Engineer: This site on the chemotaxis methylesterase CheB, from an Omnitrophica bacterium, mixes greasy side chains with charged ones along a strand and its flanking helices. How does a minibinder cover the nonpolar surface while accommodating those charges?

The target, possibly a single domain of the protein, is: MMIKKILVIDDDATSVHLMQARLKEKGFEVIVANDGDVGLEKASVINPDLIILDVEMPRMNGYTFMTALKKDEKLKSTRVIVLTSNKDTAPIFARKGIKVYLIKPVDFDKLFEAIDMMSQLS

The starting binder, our first reference, is: QYLFSIVINDPDDDNPDNFVTKSFKTVKDAEKFAKKYVVKAKDYVMILDDDAEDKEAIKKFFKLVKEIIEQ

Folding the sequences together gives this model.
Amino acid sequence: MMIKKILVIDDDATSVHLMQARLKEKGFEVIVANDGDVGLEKASVINPDLIILDVEMPRMNGYTFMTALKKDEKLKSTRVIVLTSNKDTAPIFARKGIKVYLIKPVDFDKLFEAIDMMSQLS
Amino acid sequence: QYLFSIVINDPDDDNPDNFVTKSFKTVKDAEKFAKKYVVKAKDYVMILDDDAEDKEAIKKFFKLVKEIIEQ
């Protein structure tokens, strides 16, 4: 699968701006959302190839976001990479089908390898 | 210091809230564990920890992730 359109969902403006700049530099189309509600709405409109999700958001947390994503017939198969400040939430998201966690602060070598791996999945 | 972690629900426990976390210093040790236990697990996540800096180890880790997902 070719990944072209990436939705970044993260309430940290500095992290979002850095990710957007680095992902655009690599040739991706990048759409951003600063909370889960806005993220879900944008996902429904743009049908992203990949979602990069921060699960530690104050209003709509990543668990609620993933639950809503998996209920949507068009979006439930969308590939997701989770970024988080720690890995203690991993069991919660394993049940929502998340297979890969990356730890903040963002290491772009790790992020780009994760994106490449996601593009190669059958 | 550990570079890779695997979180799985305990294959011997019917409680879906019971998970085990195993951490590894090398991709080879993570691979051995994954091929023995993760292929049997209902739910799992594979974690690349913040301290993993070796580009070859990172590539090997994501190759392993792809192999486990596609089994």

Analyst: The binder lays its third strand along the target's K99 and Y101, pairing backbone to backbone. Its second helix covers the target's helix around E113 and M117, while its other strands and a loop meet the stretch from K87 to R95. Every structure and binding effect here is a computer prediction, not a measurement.

Engineer: What does F62H do in the binder's second helix?

Analyst: That variant is expected to be a much weaker binder. F62 rests against the target's V100, E113, A114 and M117, and with histidine there is no reliable placement of the binder. A smaller, more polar ring probably suits this largely nonpolar patch poorly.

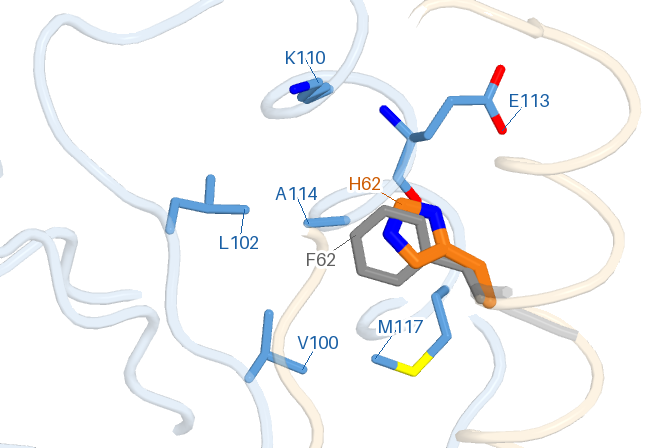
F62H near the target's V100, A114 and M117, with the old side chain gray, the new one orange and target residues blue. Each close-up shows one of several predicted models, with close polar atoms joined by dashes; a bond that most other predictions lack is treated as absent in the text.

Engineer: And I58Q, a turn earlier?

Analyst: A far weaker binder is expected here too. I58 lies against the target's K110 and E113, whereas the glutamine variant has no dependable pose. Those target residues have charged tips but hydrocarbon stems, which isoleucine presumably covers better than an amide can.

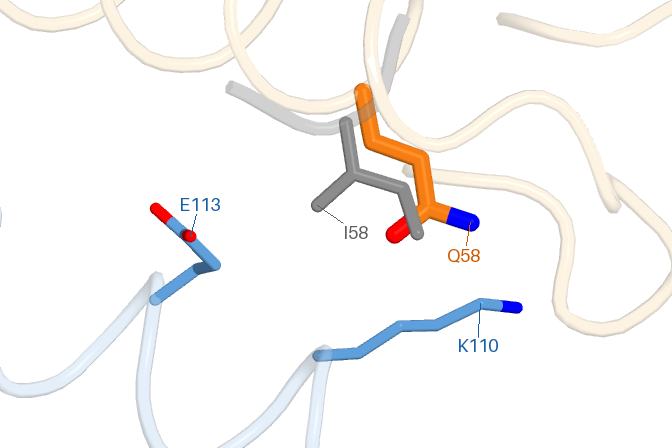
I58Q with the target's K110 and E113.

Engineer: What about Y44D, in the third strand?

Analyst: It is expected to be a weaker binder. Y44 leans on the target's K99, which aspartate hardly reaches. Elsewhere, the binder's S5 loses its hydrogen bond to the target's K87, and V7 leaves A90 and P91, despite new packing on R95 and M117. An opposite charge seems a poor substitute for a broad ring along the lysine.

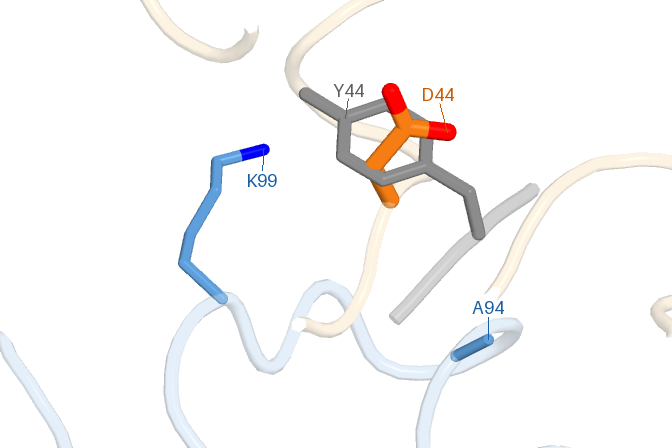
Y44D beside the target's A94 and K99.

Engineer: How does I69Q fare, near the end of the second helix?

Analyst: The expectation is a weaker binder. Glutamine touches the target's K99 and L121 just as isoleucine does, although the binder's neighboring E70 stops packing against L121. The likely cost is putting a polar group against a leucine.

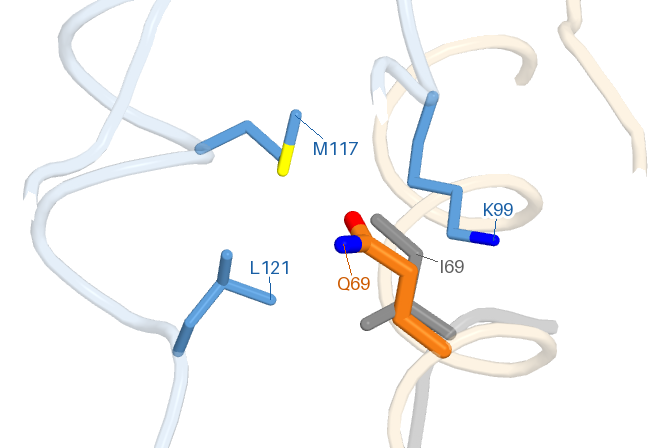
I69Q among the target's K99, M117 and L121.

Engineer: Does V45I change anything in the third strand?

Analyst: It is expected to be about as strong a binder as the reference. Isoleucine keeps valine's contacts with the target's A90, A94 and I98 through Y101, and also reaches F93. Meanwhile the binder's P16 loses a backbone hydrogen bond to R95. The extra carbon fits but apparently earns nothing overall.

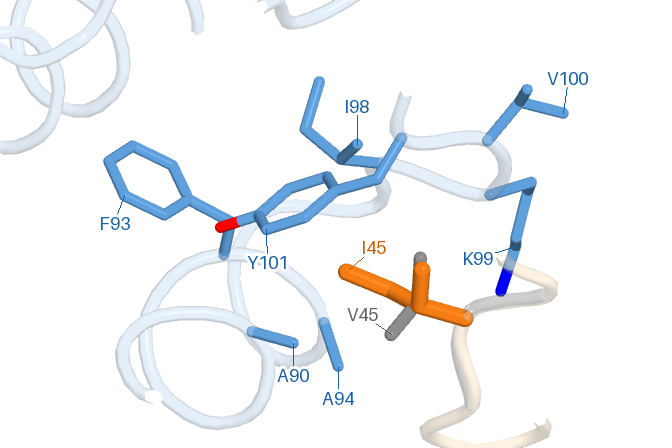
V45I with the target's A90, F93, A94 and Y101.

Engineer: What happens with K55F, in the second helix?

Analyst: This is expected to be a much weaker binder. K55 forms a salt bridge with the target's D109, and the phenylalanine variant cannot be positioned with confidence. Losing the charge pair and bringing a greasy ring toward an acidic group could both contribute.

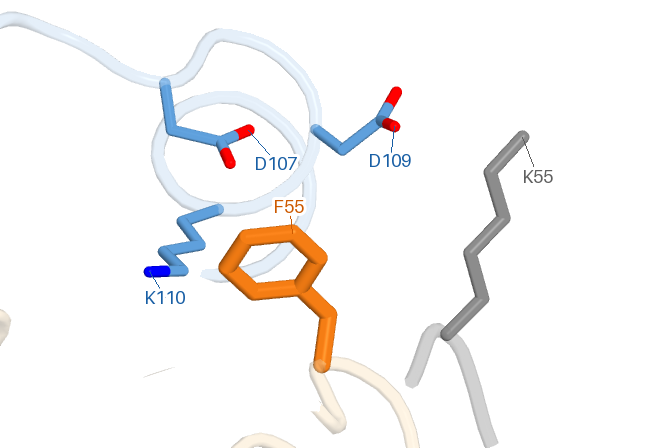
K55F, with the variant overlaid on the earlier design's pose, near the target's D107, D109 and K110.

Engineer: And D50S, in the loop after the third strand?

Analyst: That is expected to be a stronger binder, and it becomes the reference. Serine keeps aspartate's packing on the target's I103 and its backbone hydrogen bond to K110. The binder's L48 gains backbone pairing with I103 and F62 reaches L102, while V45 loses contact with I98, K99 and V100. A small neutral residue may sit more comfortably against I103, letting the strand pairing extend.

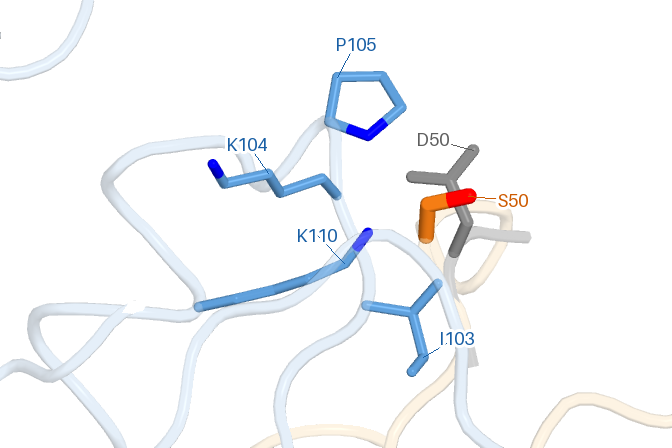
D50S beside the target's I103, P105 and K110.

Engineer: With S50 in place, what does L3P do near the binder's N-terminus?

Analyst: Expect a stronger binder, so the reference is now D50S/L3P. Neither leucine nor proline makes lasting contact with the target. Around the target's K87, the binder's D49 gains a salt bridge while I47 loses its packing. Proline restricts the backbone and might act indirectly, but the contacts do not establish a cause.

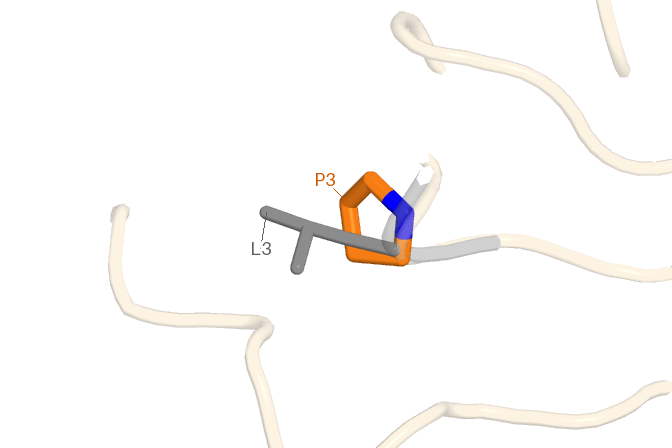
L3P, with no target residue near enough to draw.

Engineer: Back in the second helix, what about F62E?

Analyst: It is expected to be a far weaker binder. In this reference, F62 contacts the target's L102, E113, A114 and M117; with glutamate, the pose becomes uncertain. A carboxylate would be costly to bury there and could repel E113. Together with the histidine result, this suggests the patch needs a large nonpolar side chain.

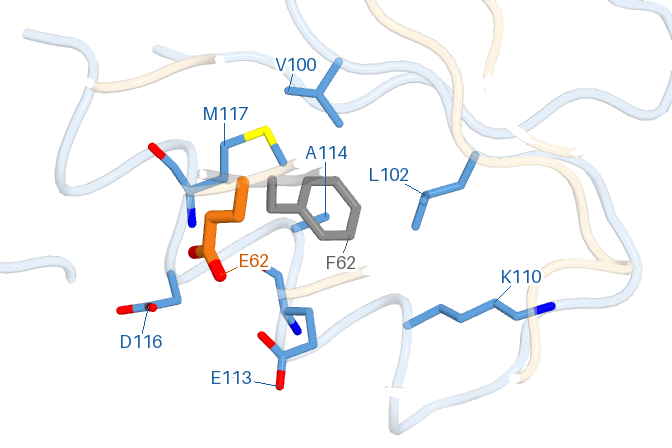
F62E among the target's L102, E113, A114 and M117.

Engineer: How about D17M, in the loop before the second strand?

Analyst: The variant is expected to be a comparable binder, and the reference stays. D17's salt bridge with the target's R95 gives way to methionine packing against that arginine. Either the two interactions are worth about the same, or neither contributes much.

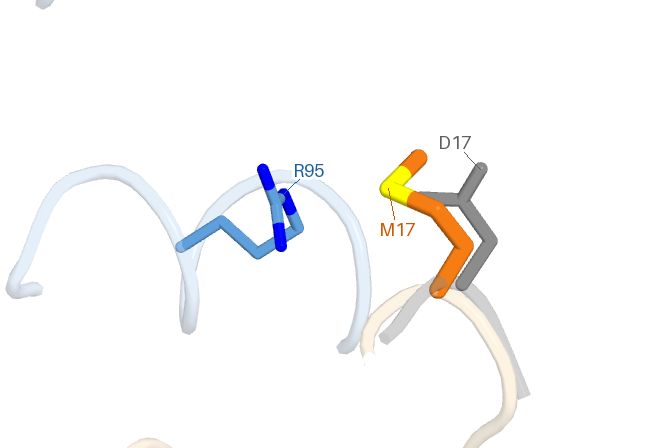
D17M next to the target's R95.

Engineer: And S5D, in the first strand?

Analyst: A binder of similar strength is expected. S5 only grazes the target's K87 in this reference, while aspartate forms a salt bridge with it. The binder's D49 already pairs with that lysine in the reference, which may limit the value of another acid.

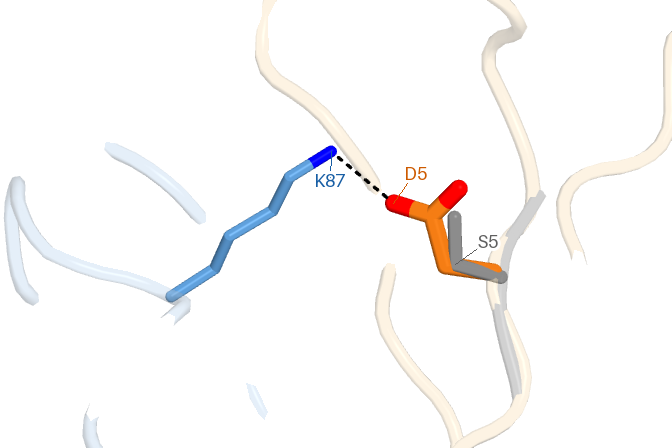
S5D next to the target's K87.

Engineer: What comes of F19Y, in the second strand?

Analyst: It is expected to be neither a stronger nor a weaker binder. Tyrosine keeps phenylalanine's contacts with the target's P91 and R95 but drops A94. The binder's I47 regains K87, and D43 loses R95. The added hydroxyl seems tolerated, with only a reshuffling of contacts.

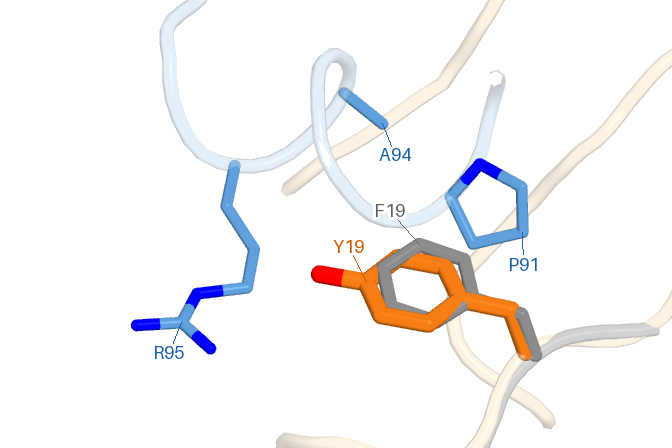
F19Y with the target's P91, A94 and R95.

Engineer: What about L48F, in the third strand?

Analyst: That substitution is expected to make a much weaker binder. Backbone pairing with the target's Y101 and I103 survives, as does packing on K110, but phenylalanine loses leucine's contact with L102. The binder's E70 also loses a hydrogen bond to S122, though I47 picks up K87. The rigid ring probably fits badly where branched leucine nestles, so hydrophobicity alone seems insufficient.

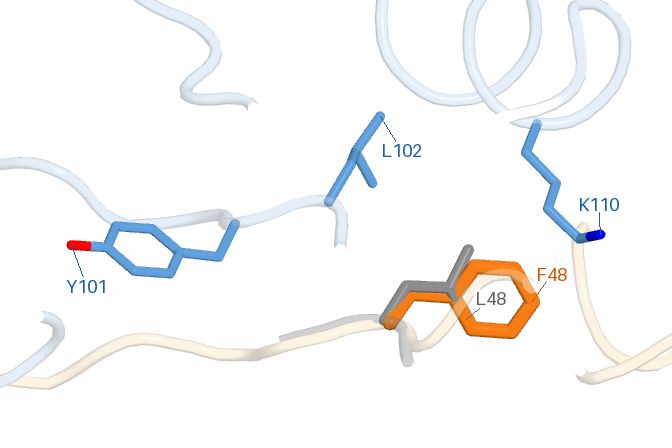
L48F beside the target's Y101, L102 and K110.

Engineer: How does K66A compare, in the second helix?

Analyst: It is expected to be an equally strong binder, more or less. Lysine stretches across the target's M117, Q120 and L121, while alanine touches only M117. The longer reach appears dispensable.

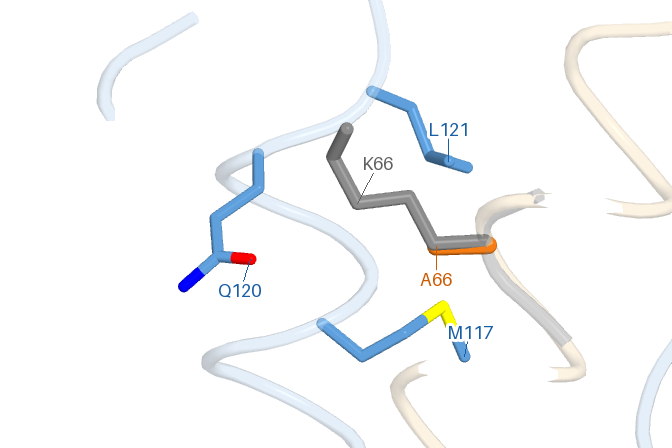
K66A with the target's M117, Q120 and L121.

Engineer: And V45G, in the third strand?

Analyst: This is expected to be a stronger binder, and it joins D50S/L3P in the reference. Valine sits against the target's A90, A94, V100 and Y101, whereas glycine merely brushes I98, K99 and Y101. The binder's I47 regains its packing on K87. Removing the side chain might let the strand settle differently, but simple crowding is a doubtful explanation, since the larger isoleucine is tolerated in the starting design. The contacts leave the gain largely unexplained.

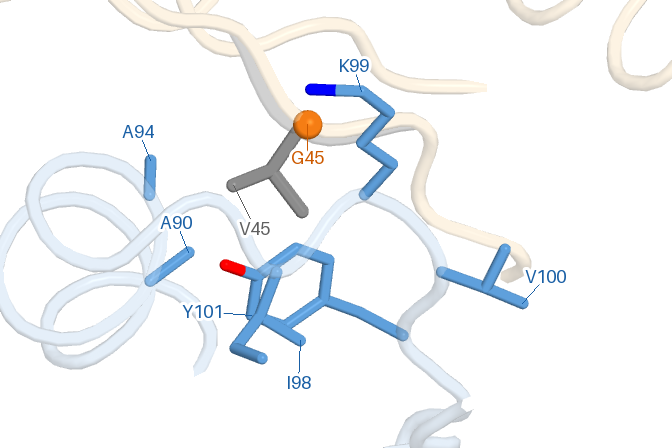
V45G near the target's A90, A94, K99 and Y101.

Engineer: What does A52W do, in the loop before the second helix?

Analyst: A weaker binder is expected, so the reference stands. A52 makes a backbone hydrogen bond to the target's K110, which tryptophan scarcely touches, and the binder's S50 loses its packing on I103. The bulky ring probably displaces the loop.

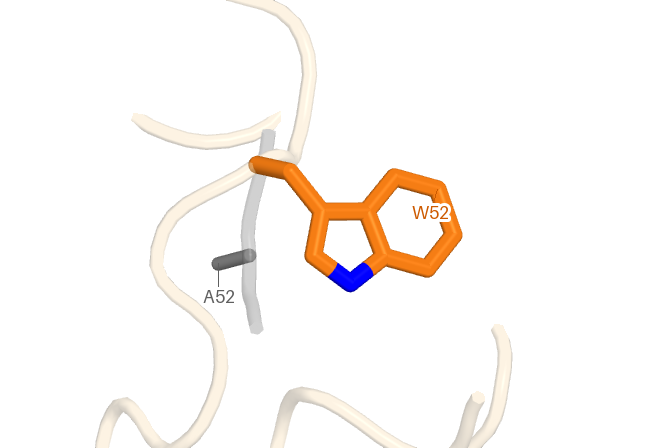
A52W, with the old binder overlaid on the new pose and no target residue near enough to draw.

Engineer: Which design comes out best overall?

Analyst: L3P/D50S/V45G is expected to be a much stronger binder than the starting design, and its interface is modelled with confidence.

Its sequence is: QYPFSIVINDPDDDNPDNFVTKSFKTVKDAEKFAKKYVVKAKDYGMILDSDAEDKEAIKKFFKLVKEIIEQ

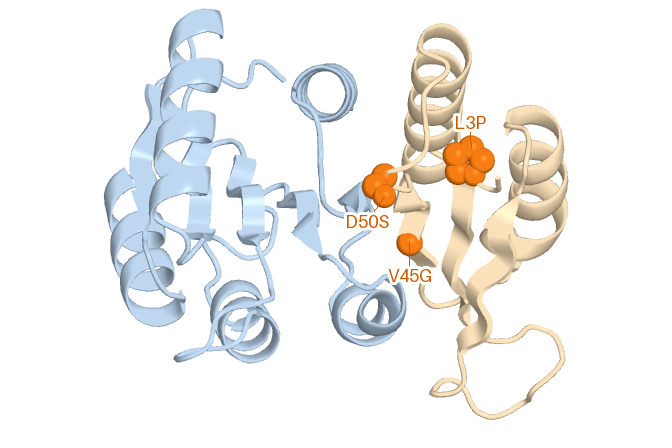
The final complex, with the target pale blue, the binder pale orange and side chains that differ from the start as orange spheres.

Engineer: So what does this target want from a binder?

Analyst: The predictions favor a strand paired through the binder's M46 and L48 with the target's K99, Y101 and I103, backed by well-fitted nonpolar side chains. On the binder, that means leucine at 48 against the target's L102, phenylalanine at 62 against A114 and M117, isoleucine at 58 along K110 and E113, and isoleucine at 69 against L121. They also favor tyrosine at 44 along K99, lysine at 55 opposite D109, small residues at 50 and 52, glycine at 45 and proline at 3.

Binder positions 5, 17, 19 and 66 accept the substitutions tried with little predicted change. What to avoid is polarity at 58, 62 or 69, aspartate at 44, and aromatic bulk at 48, 52 or 55.